The target is a META domain-containing protein from a Flavobacteriales bacterium.

Target sequence: MKTTSIALLLLITLTANKCVNKAGPDLAAMKEKKWVVETLNGLRPELPDGAERPWLKLAGDQLQGFGGCNSLMGSYVLDGEKLSFSGIGSTKKYCEGIQPTENAVKEMLGKVDSFKLDGDQLRLLGSGKELAALRGE

Starting sequence of the 90-residue minibinder: GYYEEDKLEVYFYDEDTGEEILFFVKKYMDYDEEDDEYYYELELESEDGDYEFEFLHKGKDDISAEELLEKYFDMIKRLSGKNFELVYPN

Backbone model:
């Protein structure tokens, strides 16, 4: 009877620890990492040969990024699996062949309301649809 | 689409060079029925053509171009790498 009770308590304890370890996204894994855009609305962006791919970084309490031509800056709010961006600012340089991609990045950022993180893959969602998939570097 | 709602002219004083640069500031608004959100765009262009900035802001409250400019002025300094100061004309 004593052995059975101890074994049951250990199993309950192990199960509880495992459940706690799976709660919520790992905020540290998202922050201070360069997230390179792989797809926008399920499609690989068309970019000129040698062009730097767009990317995002959650740097402290601010969004930093690159839209393909112009640097991007802004704010983000992260609460559980909810994510939103606001105050997206940029310069307006013109880069031939890149403007449609950069416009799509800015439009996507304005519509994000949540995310899913799986290792080095970040998926940005809006209204139940995947708006972008990004790879961590 | 976006509609032009508000505009102003201001000077950015470059504290490092002593130059004053005239900027044209325009605010556009768009209402997105699917999101039930107002989307504002603030555009800035210097008279000399050397600087252009764009800011996308969303919110449910009306906000003036001047208020948006002041809200995002710190980011303008970071984006440009310039030590600017706002100077309103008389």
């Amino acid at each position: 009877m004593k052995t059975t009770s101890i074994a049951l308590l250990l199993l309950i304890t192990l199960t509880a620890n495992k459940c706690v370890n799976k709660a919520g996204p790992d905020l540290a894994a998202m922050k201070e990492k360069k997230w390179v855009v792989e797809t926008l609305n399920g499609l690989r962006p068309e970019l000129p040969d040698g062009a730097e791919r767009p990317w995002l970084k959650l740097a402290g309490d601010q969004l930093q990024g690159f839209g393909g031509c112009n640097s991007l800056m802004g704010s983000y709010v992260l609460d559980g699996e909810k994510l939103s961006f606001s105050g997206i600012g940029s310069t307006k340089k013109y880069c031939e062949g890149i403007q449609p991609t950069e416009n799509a990045v800015k439009e996507m950022l304005g519509k994000v309301d949540s995310f899913k993180l799986d290792g080095d893959q970040l998926r940005l969602l809006g209204s139940g649809k995947e708006l972008a998939a990004l790879r961590g570097e | 689409g976006y509609y032009e709602e508000d505009k102003l002219e201001v000077y950015f004083y470059d504290e490092d060079t002593g130059e004053e640069i005239l900027f044209f500031v325009k605010k556009y608004m768009d209402y997105d029925e699917e999101d039930d959100e107002y989307y504002y765009e603030l555009e800035l262009e210097s008279e000399d053509g050397d600087y252009e900035f764009e800011f996308l802001h969303k919110g449910k409250d009306d906000i003036s171009a001047e208020e948006l400019l002041e809200k995002y002025f710190d980011m303008i300094k970071r984006l440009s790498g310039k030590n600017f100061e706002l100077v309103y004309p008389n």

The structures and binding effects we discuss all come from computation, and none has been measured.

Trial 1 makes two replacements in the binder's fourth strand, E52A and L56E. E52 shares a backbone hydrogen bond with target K92 and rests against it, while L56 pairs with the backbone of target G87 and I88 and touches K106. When these enter the starting design, predicted binding improves. A52 keeps both interactions with K92, so the glutamate side chain seems dispensable. E56 keeps only the bond to I88, though its charge may suit nearby K106. We cannot separate the two effects, and both carry forward into our best design so far, the parent sequence.

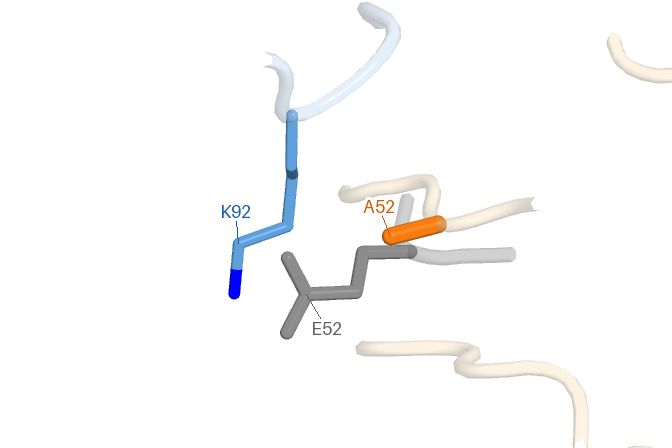
E52A beside target K92, with the old side chain gray, the new one orange and target residues blue. In every panel, a dashed line is a polar contact in that particular model; the text follows the consensus of the predictions, so the two can differ.

Trial 2 combines A52E, L69V, M75Q and L86I. Of these, A52 pairs with target K92, and M75, in the binder's helix, lies against target M73. The direction of predicted binding is downward. E52 loses the backbone bond, and Q75 trades the methionine contact for a hydrogen bond to target Q62, perhaps a poor exchange. The other two positions stay off the target.

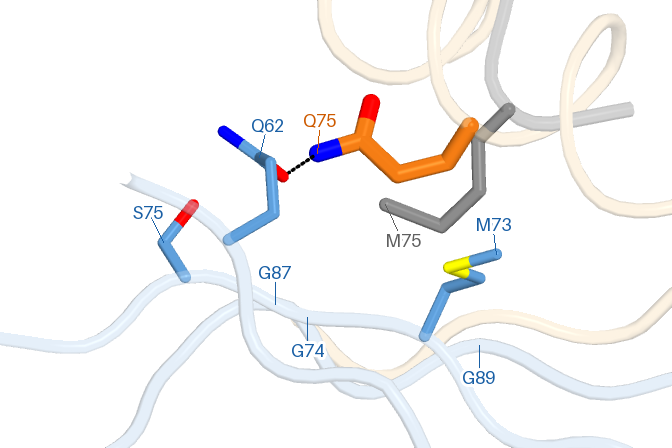
M75Q with target Q62, M73 and G74.

Trial 3 brings E43K, F53I, E54K and F55L. E43 forms a salt bridge with target K92, and the phenylalanines touch target T91 and G89. E54 pairs with the backbone of target S90, leans on K92 and forms a salt bridge with K106. Versus the parent sequence, this design is predicted to bind far worse. It has no reliable placement, so we can only suspect that the target's lysines repel the new ones and that the aromatic rings are missed.

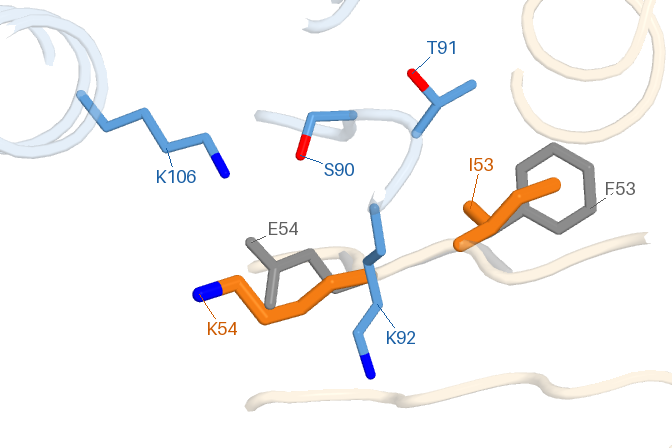
E54K and F53I with target S90, T91, K92 and K106.

Trial 4 introduces F23T, E33D, L44V and R78Q. Only R78, in the helix, engages the target, hydrogen-bonding to Q62 and touching M73. Our prediction for binding after these replacements: improved. Q78 keeps the M73 contact without the hydrogen bond, and the others add no contacts, which leaves the gain unexplained. All four join the parent sequence.

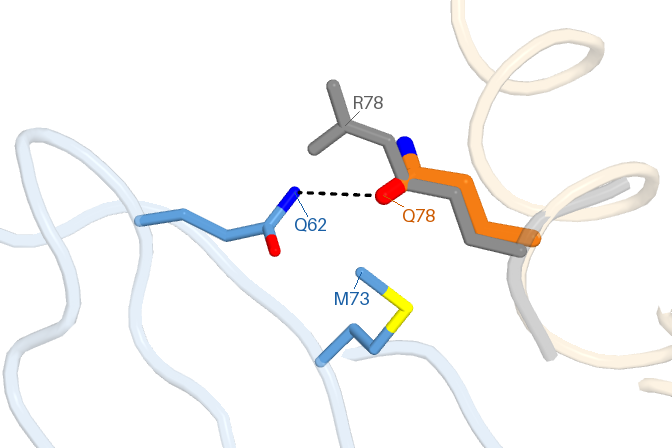
R78Q with target Q62 and M73.

Trial 5 pairs E54K with M75F. E54 holds the salt bridge to target K106, and M75 touches target M73. With both in the parent sequence, predicted binding declines. F75 spreads across target Q62, M73 and G74, and K54 keeps its backbone bond, but it now sits close to K106. That repulsion plausibly outweighs any added packing.

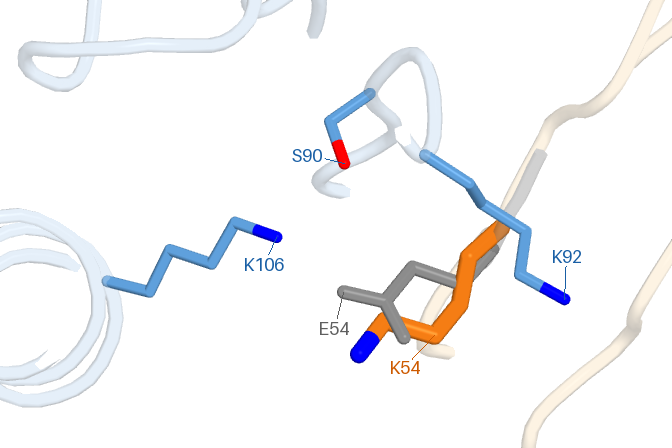
E54K with target S90, K92 and K106.

Trial 6 tests E45R and E54D. E45, in the third strand, has no lasting target contact, whereas E54 reaches target K106. Predicted binding heads sharply downward. D54 preserves the charge and backbone pairing but loses the salt bridge, probably because aspartate is one carbon shorter. R45 makes no contact, though its positive charge may contribute.

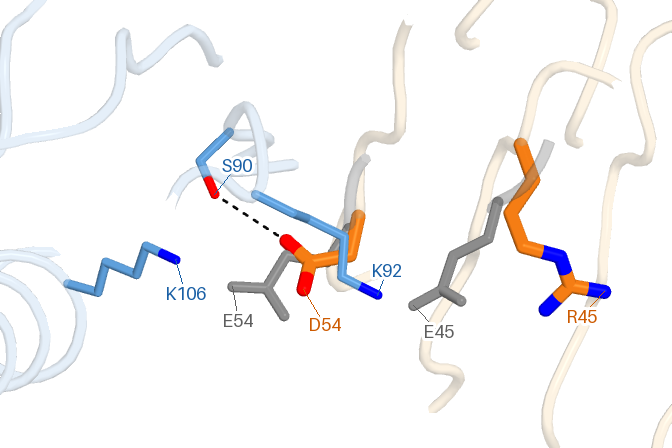
E54D and E45R with target S90, K92 and K106.

Trial 7 makes E43F, A52Y, F53N and F55H. E43 now only grazes target K92, A52 pairs with it, and the phenylalanines cover target T91 and G89. Compared with the parent sequence, we expect much weaker binding. No dependable complex emerges. Making both ring positions more polar may strip away packing that supports the paired strands.

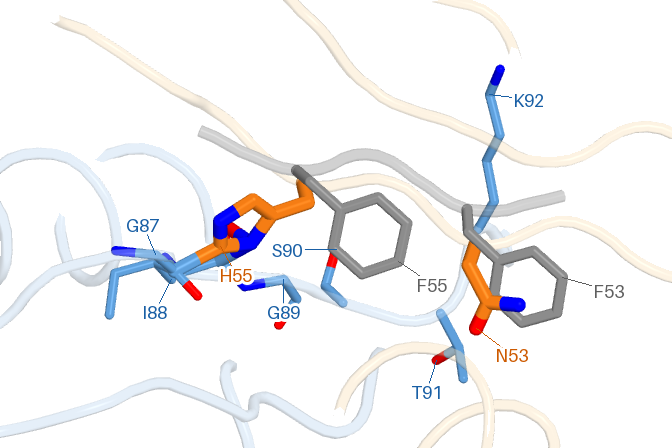
F55H and F53N along target G87 through K92.

Trial 8 combines E43F, F53L, E56R and L79S. E43 brushes target K92, F53 touches T91, E56 pairs with I88, and helix residue L79 nestles against target S71, M73 and S90. The computed verdict on binding: greatly reduced. F43 rests on K92 and L53 still meets T91, but R56 brings positive charge beside K106, and S79 retains only M73. Repulsion and lost packing are both likely costs.

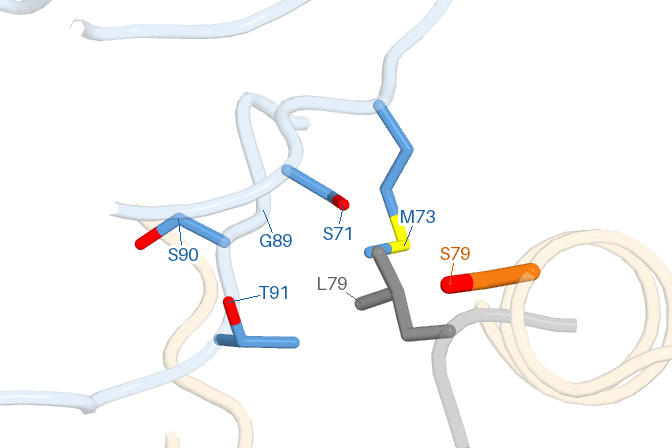
L79S with target S71, M73 and S90.

Trial 9 introduces A52V and E54S, at the positions paired with target K92 and S90. When they enter the parent sequence, modelled binding declines. Both backbone bonds survive, and S54 adds a hydrogen bond to S90. The salt bridge to target K106 is gone, however, and the new bond apparently does not make up for it.

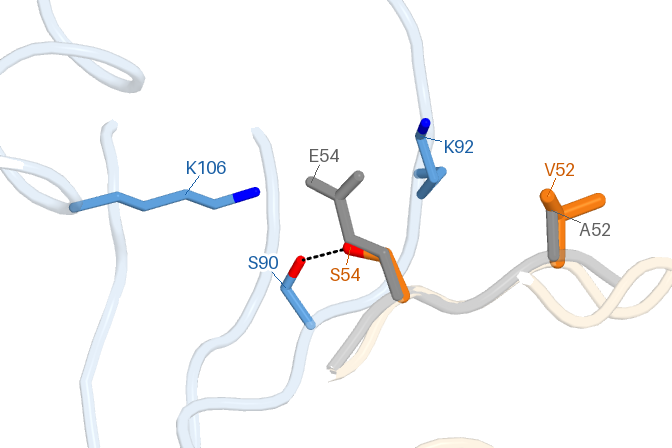
E54S and A52V with target S90, K92 and K106.

Trial 10 brings E43L and F53D. E43 sits at the fringe of target K92, and F53 lies against target T91. The predicted direction for binding is steeply downward. The binder docks differently, with neither new residue holding onto the target. A carboxylate is probably ill suited to the sheltered space a phenyl ring filled.

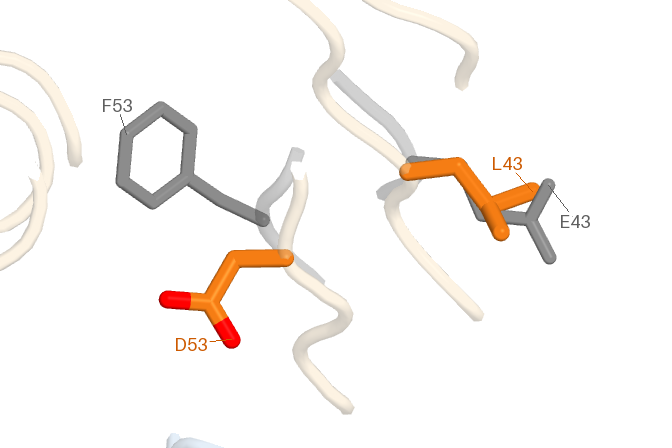
F53D and E43L, with the old binder laid onto the new pose and no target residue near enough to draw.

Trial 11 makes D33E, A52E, E56L and M75Q. D33 is in a loop off the interface, A52 and E56 pair with target K92 and I88, and M75 touches target M73. Against the parent sequence, this design is expected to bind far worse. The backbone bonds persist, but Q75 hardly reaches M73. Thinner packing and the loss of negative charge at position 56 may both matter.

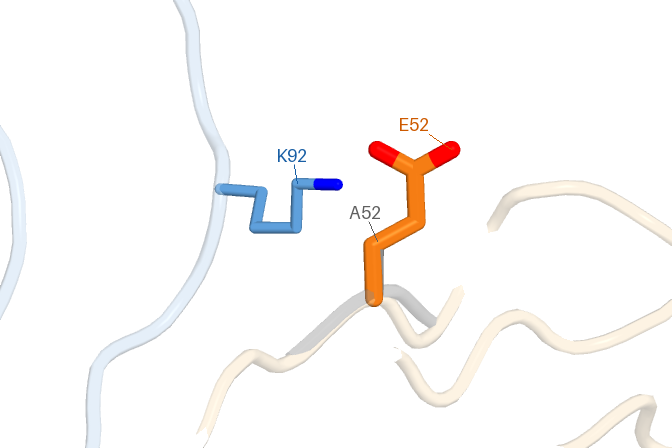
A52E beside target K92.

Trial 12 takes just A52E and M75Q, where the old residues meet target K92 and M73. Predicted binding after this pair: reduced. E52 keeps alanine's contacts, while Q75 only skims target M73, G74, G87 and G89, suggesting that methionine fits this patch better. The drop is smaller than in trial 11, hinting that E56L or D33E adds a cost there.

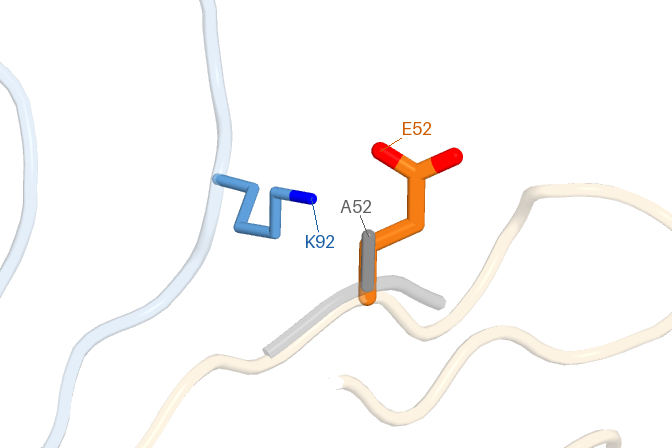
A52E next to target K92.

Trial 13 tests E45S in the third strand and L68A in the helix. Neither old residue has a persistent target contact. Once these are introduced, predicted binding declines steeply. The new residues make none either, so contacts do not explain this result. Shrinking the leucine might loosen the binder's own fold.

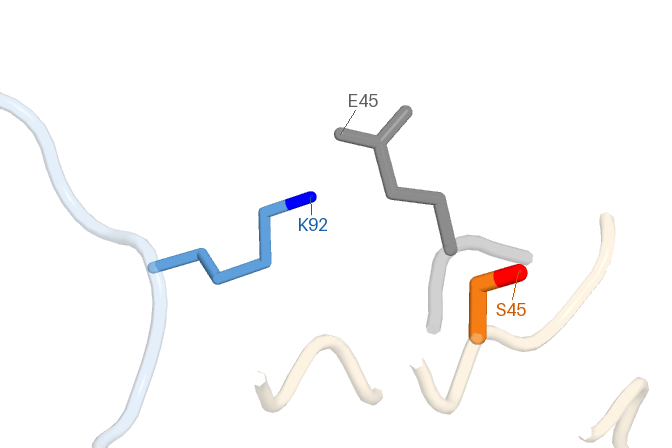
E45S with target K92.

Trial 14 pairs E41H with F55W. E41, in the third strand, is clear of the target, and F55 rests on target G89. The direction of predicted binding is upward. W55 covers target M73, G87, I88 and G89 and hydrogen-bonds to the G87 backbone, while binder M75 gains contact with target Q62. Glycines leave backbone exposed, which should suit a broad ring with a hydrogen-bond donor. H41 makes no contact, so tryptophan is the likelier contributor, though it is not tested alone. Both enter the parent sequence.

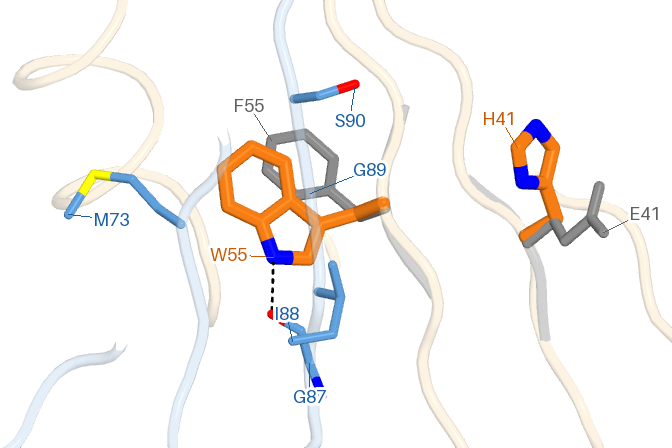
F55W and E41H with target M73 and G87 through S90.

Trial 15 introduces E45R and L79F. In this parent sequence, E45 forms a salt bridge with target K92, and L79 touches target S71, M73 and S90. Relative to it, the design is predicted to bind worse. R45 loses the bridge. F79 extends to target L72, G89 and T91, but binder W55 loses its hold on M73 and G87, so the larger residue may crowd the tryptophan.

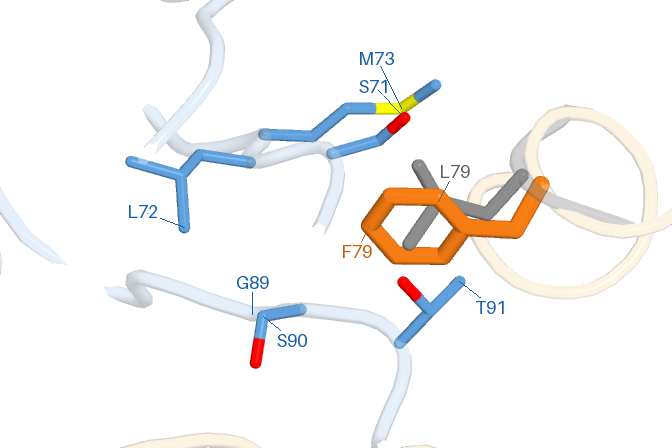
L79F with target S71, L72, M73 and G89 through T91.

Trial 16 makes E54S and W55M. E54 bridges to target K106, and W55 spans target M73 and G87 through G89. Our forecast for binding: much reduced. S54 again bonds to S90 in place of the salt bridge, M55 reaches only G89, and binder M75 slips off target Q62 and G74. Losing the charge pair and the broad ring together likely explains the large fall.

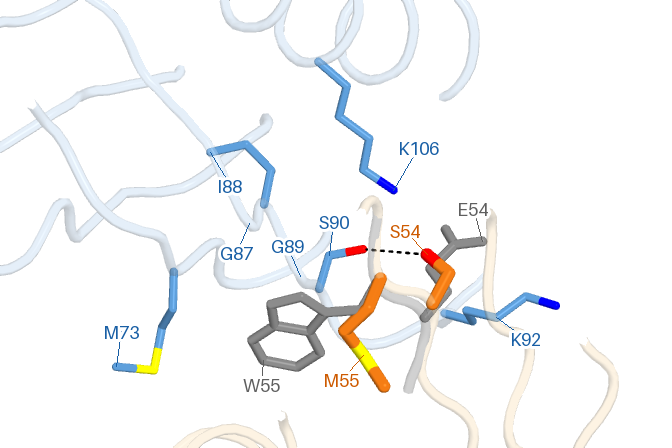
E54S and W55M with target M73, G87 through S90, K92 and K106.

Trial 17 combines E43Y, A52E, M75Q and Q78R. E43 grazes target K92 and A52 pairs with it, while M75 covers target Q62, M73 and G74, and Q78 touches M73. With these replacements in place, computed binding falls sharply. Y43 leans on K92, and E52 and R78 keep the existing contacts. Q75 still touches M73 and bonds to the G87 backbone, while binder W55 loses both partners. The glutamine may be competing with the tryptophan.

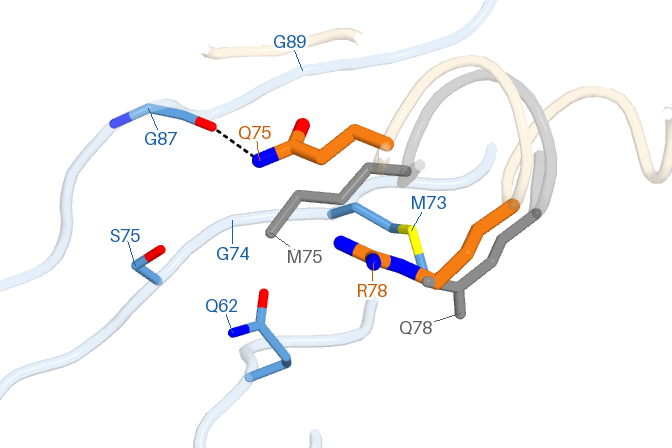
M75Q and Q78R with target Q62, M73, G74 and G87.

Trial 18 brings E56P and L79R. E56 pairs with the backbone of target I88, and L79 sits against target S71, M73 and S90. Predicted binding moves strongly downward. Proline has no amide hydrogen to donate, and the I88 bond disappears. R79 hydrogen-bonds to S71 but leaves S90. Binder A52 also loses its backbone bond and E54 its salt bridge, suggesting that the whole strand loosens.

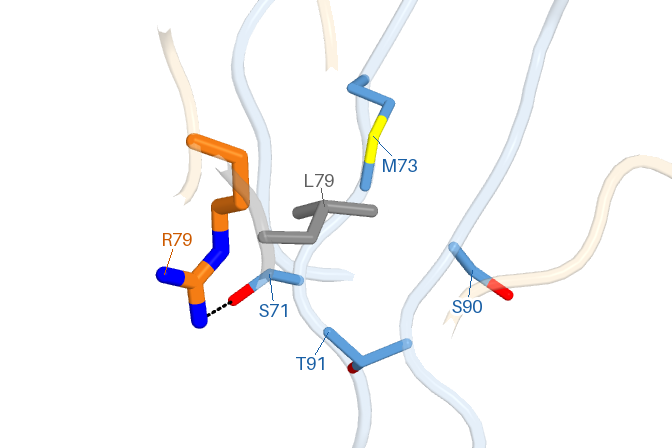
L79R with target S71, M73, S90 and T91.

Trial 19 tests M75L and L79K in the helix. M75 covers target Q62, M73 and G74, and L79 meets S71, M73 and S90. Versus the parent sequence, predicted binding is far worse. L75 keeps only M73, K79 loses S90, and binder Q78 lets go of M73. A branched side chain and a charged one probably fit this surface less snugly.

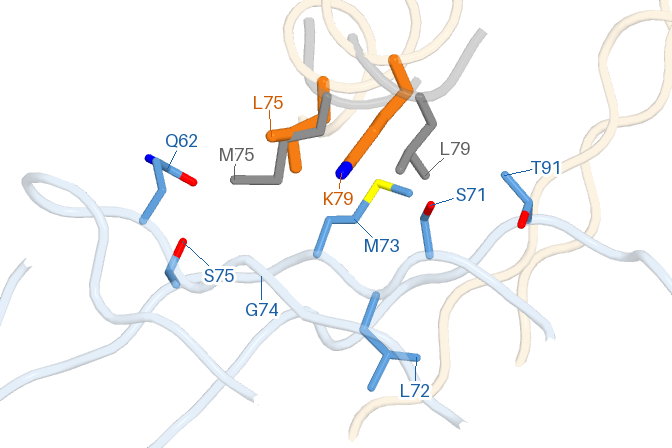
M75L and L79K with target Q62, S71, M73 and G74.

The best design overall comes from trial 14. It carries F23T, E33D, E41H, L44V, E52A, F55W, E56E's glutamate in place of the starting leucine, and R78Q, and it is predicted to bind far better than the start, with a confidently modelled interface.

Final sequence: GYYEEDKLEVYFYDEDTGEEILTFVKKYMDYDDEDDEYYYHLEVESEDGDYAFEWEHKGKDDISAEELLEKYFDMIKQLSGKNFELVYPN

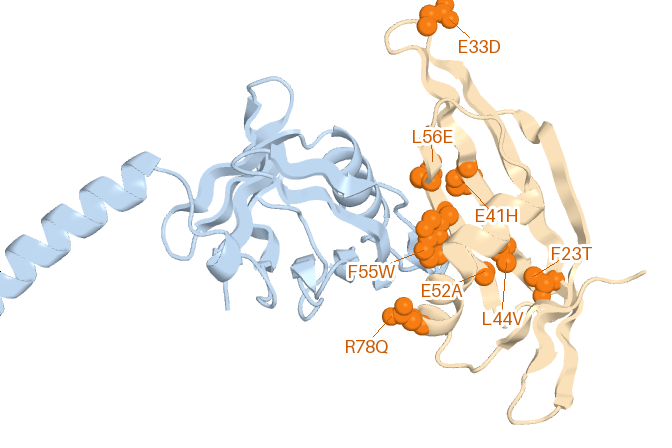
The final complex, with the target pale blue, the binder pale orange and side chains that differ from the start as orange spheres.

So what does this target want? The predictions favor a binder strand whose positions 52, 54 and 56 pair with the backbone of target K92, S90 and I88. They favor alanine at 52, phenylalanine at 53 against T91, and tryptophan at 55 over the glycine-rich stretch. Glutamate is preferred at 54, where it reaches target K106, at 45, facing K92, and at 56. On the binder's helix, they favor M75 and L79 around target M73, supported by Q78, with Y72 against target G87.

They disfavor positive charge near the target's lysines, shorter side chains at 54, proline in the pairing strand, and polar or bulkier substitutes at 75 and 79. Because every trial changes several residues, each of these preferences remains an inference.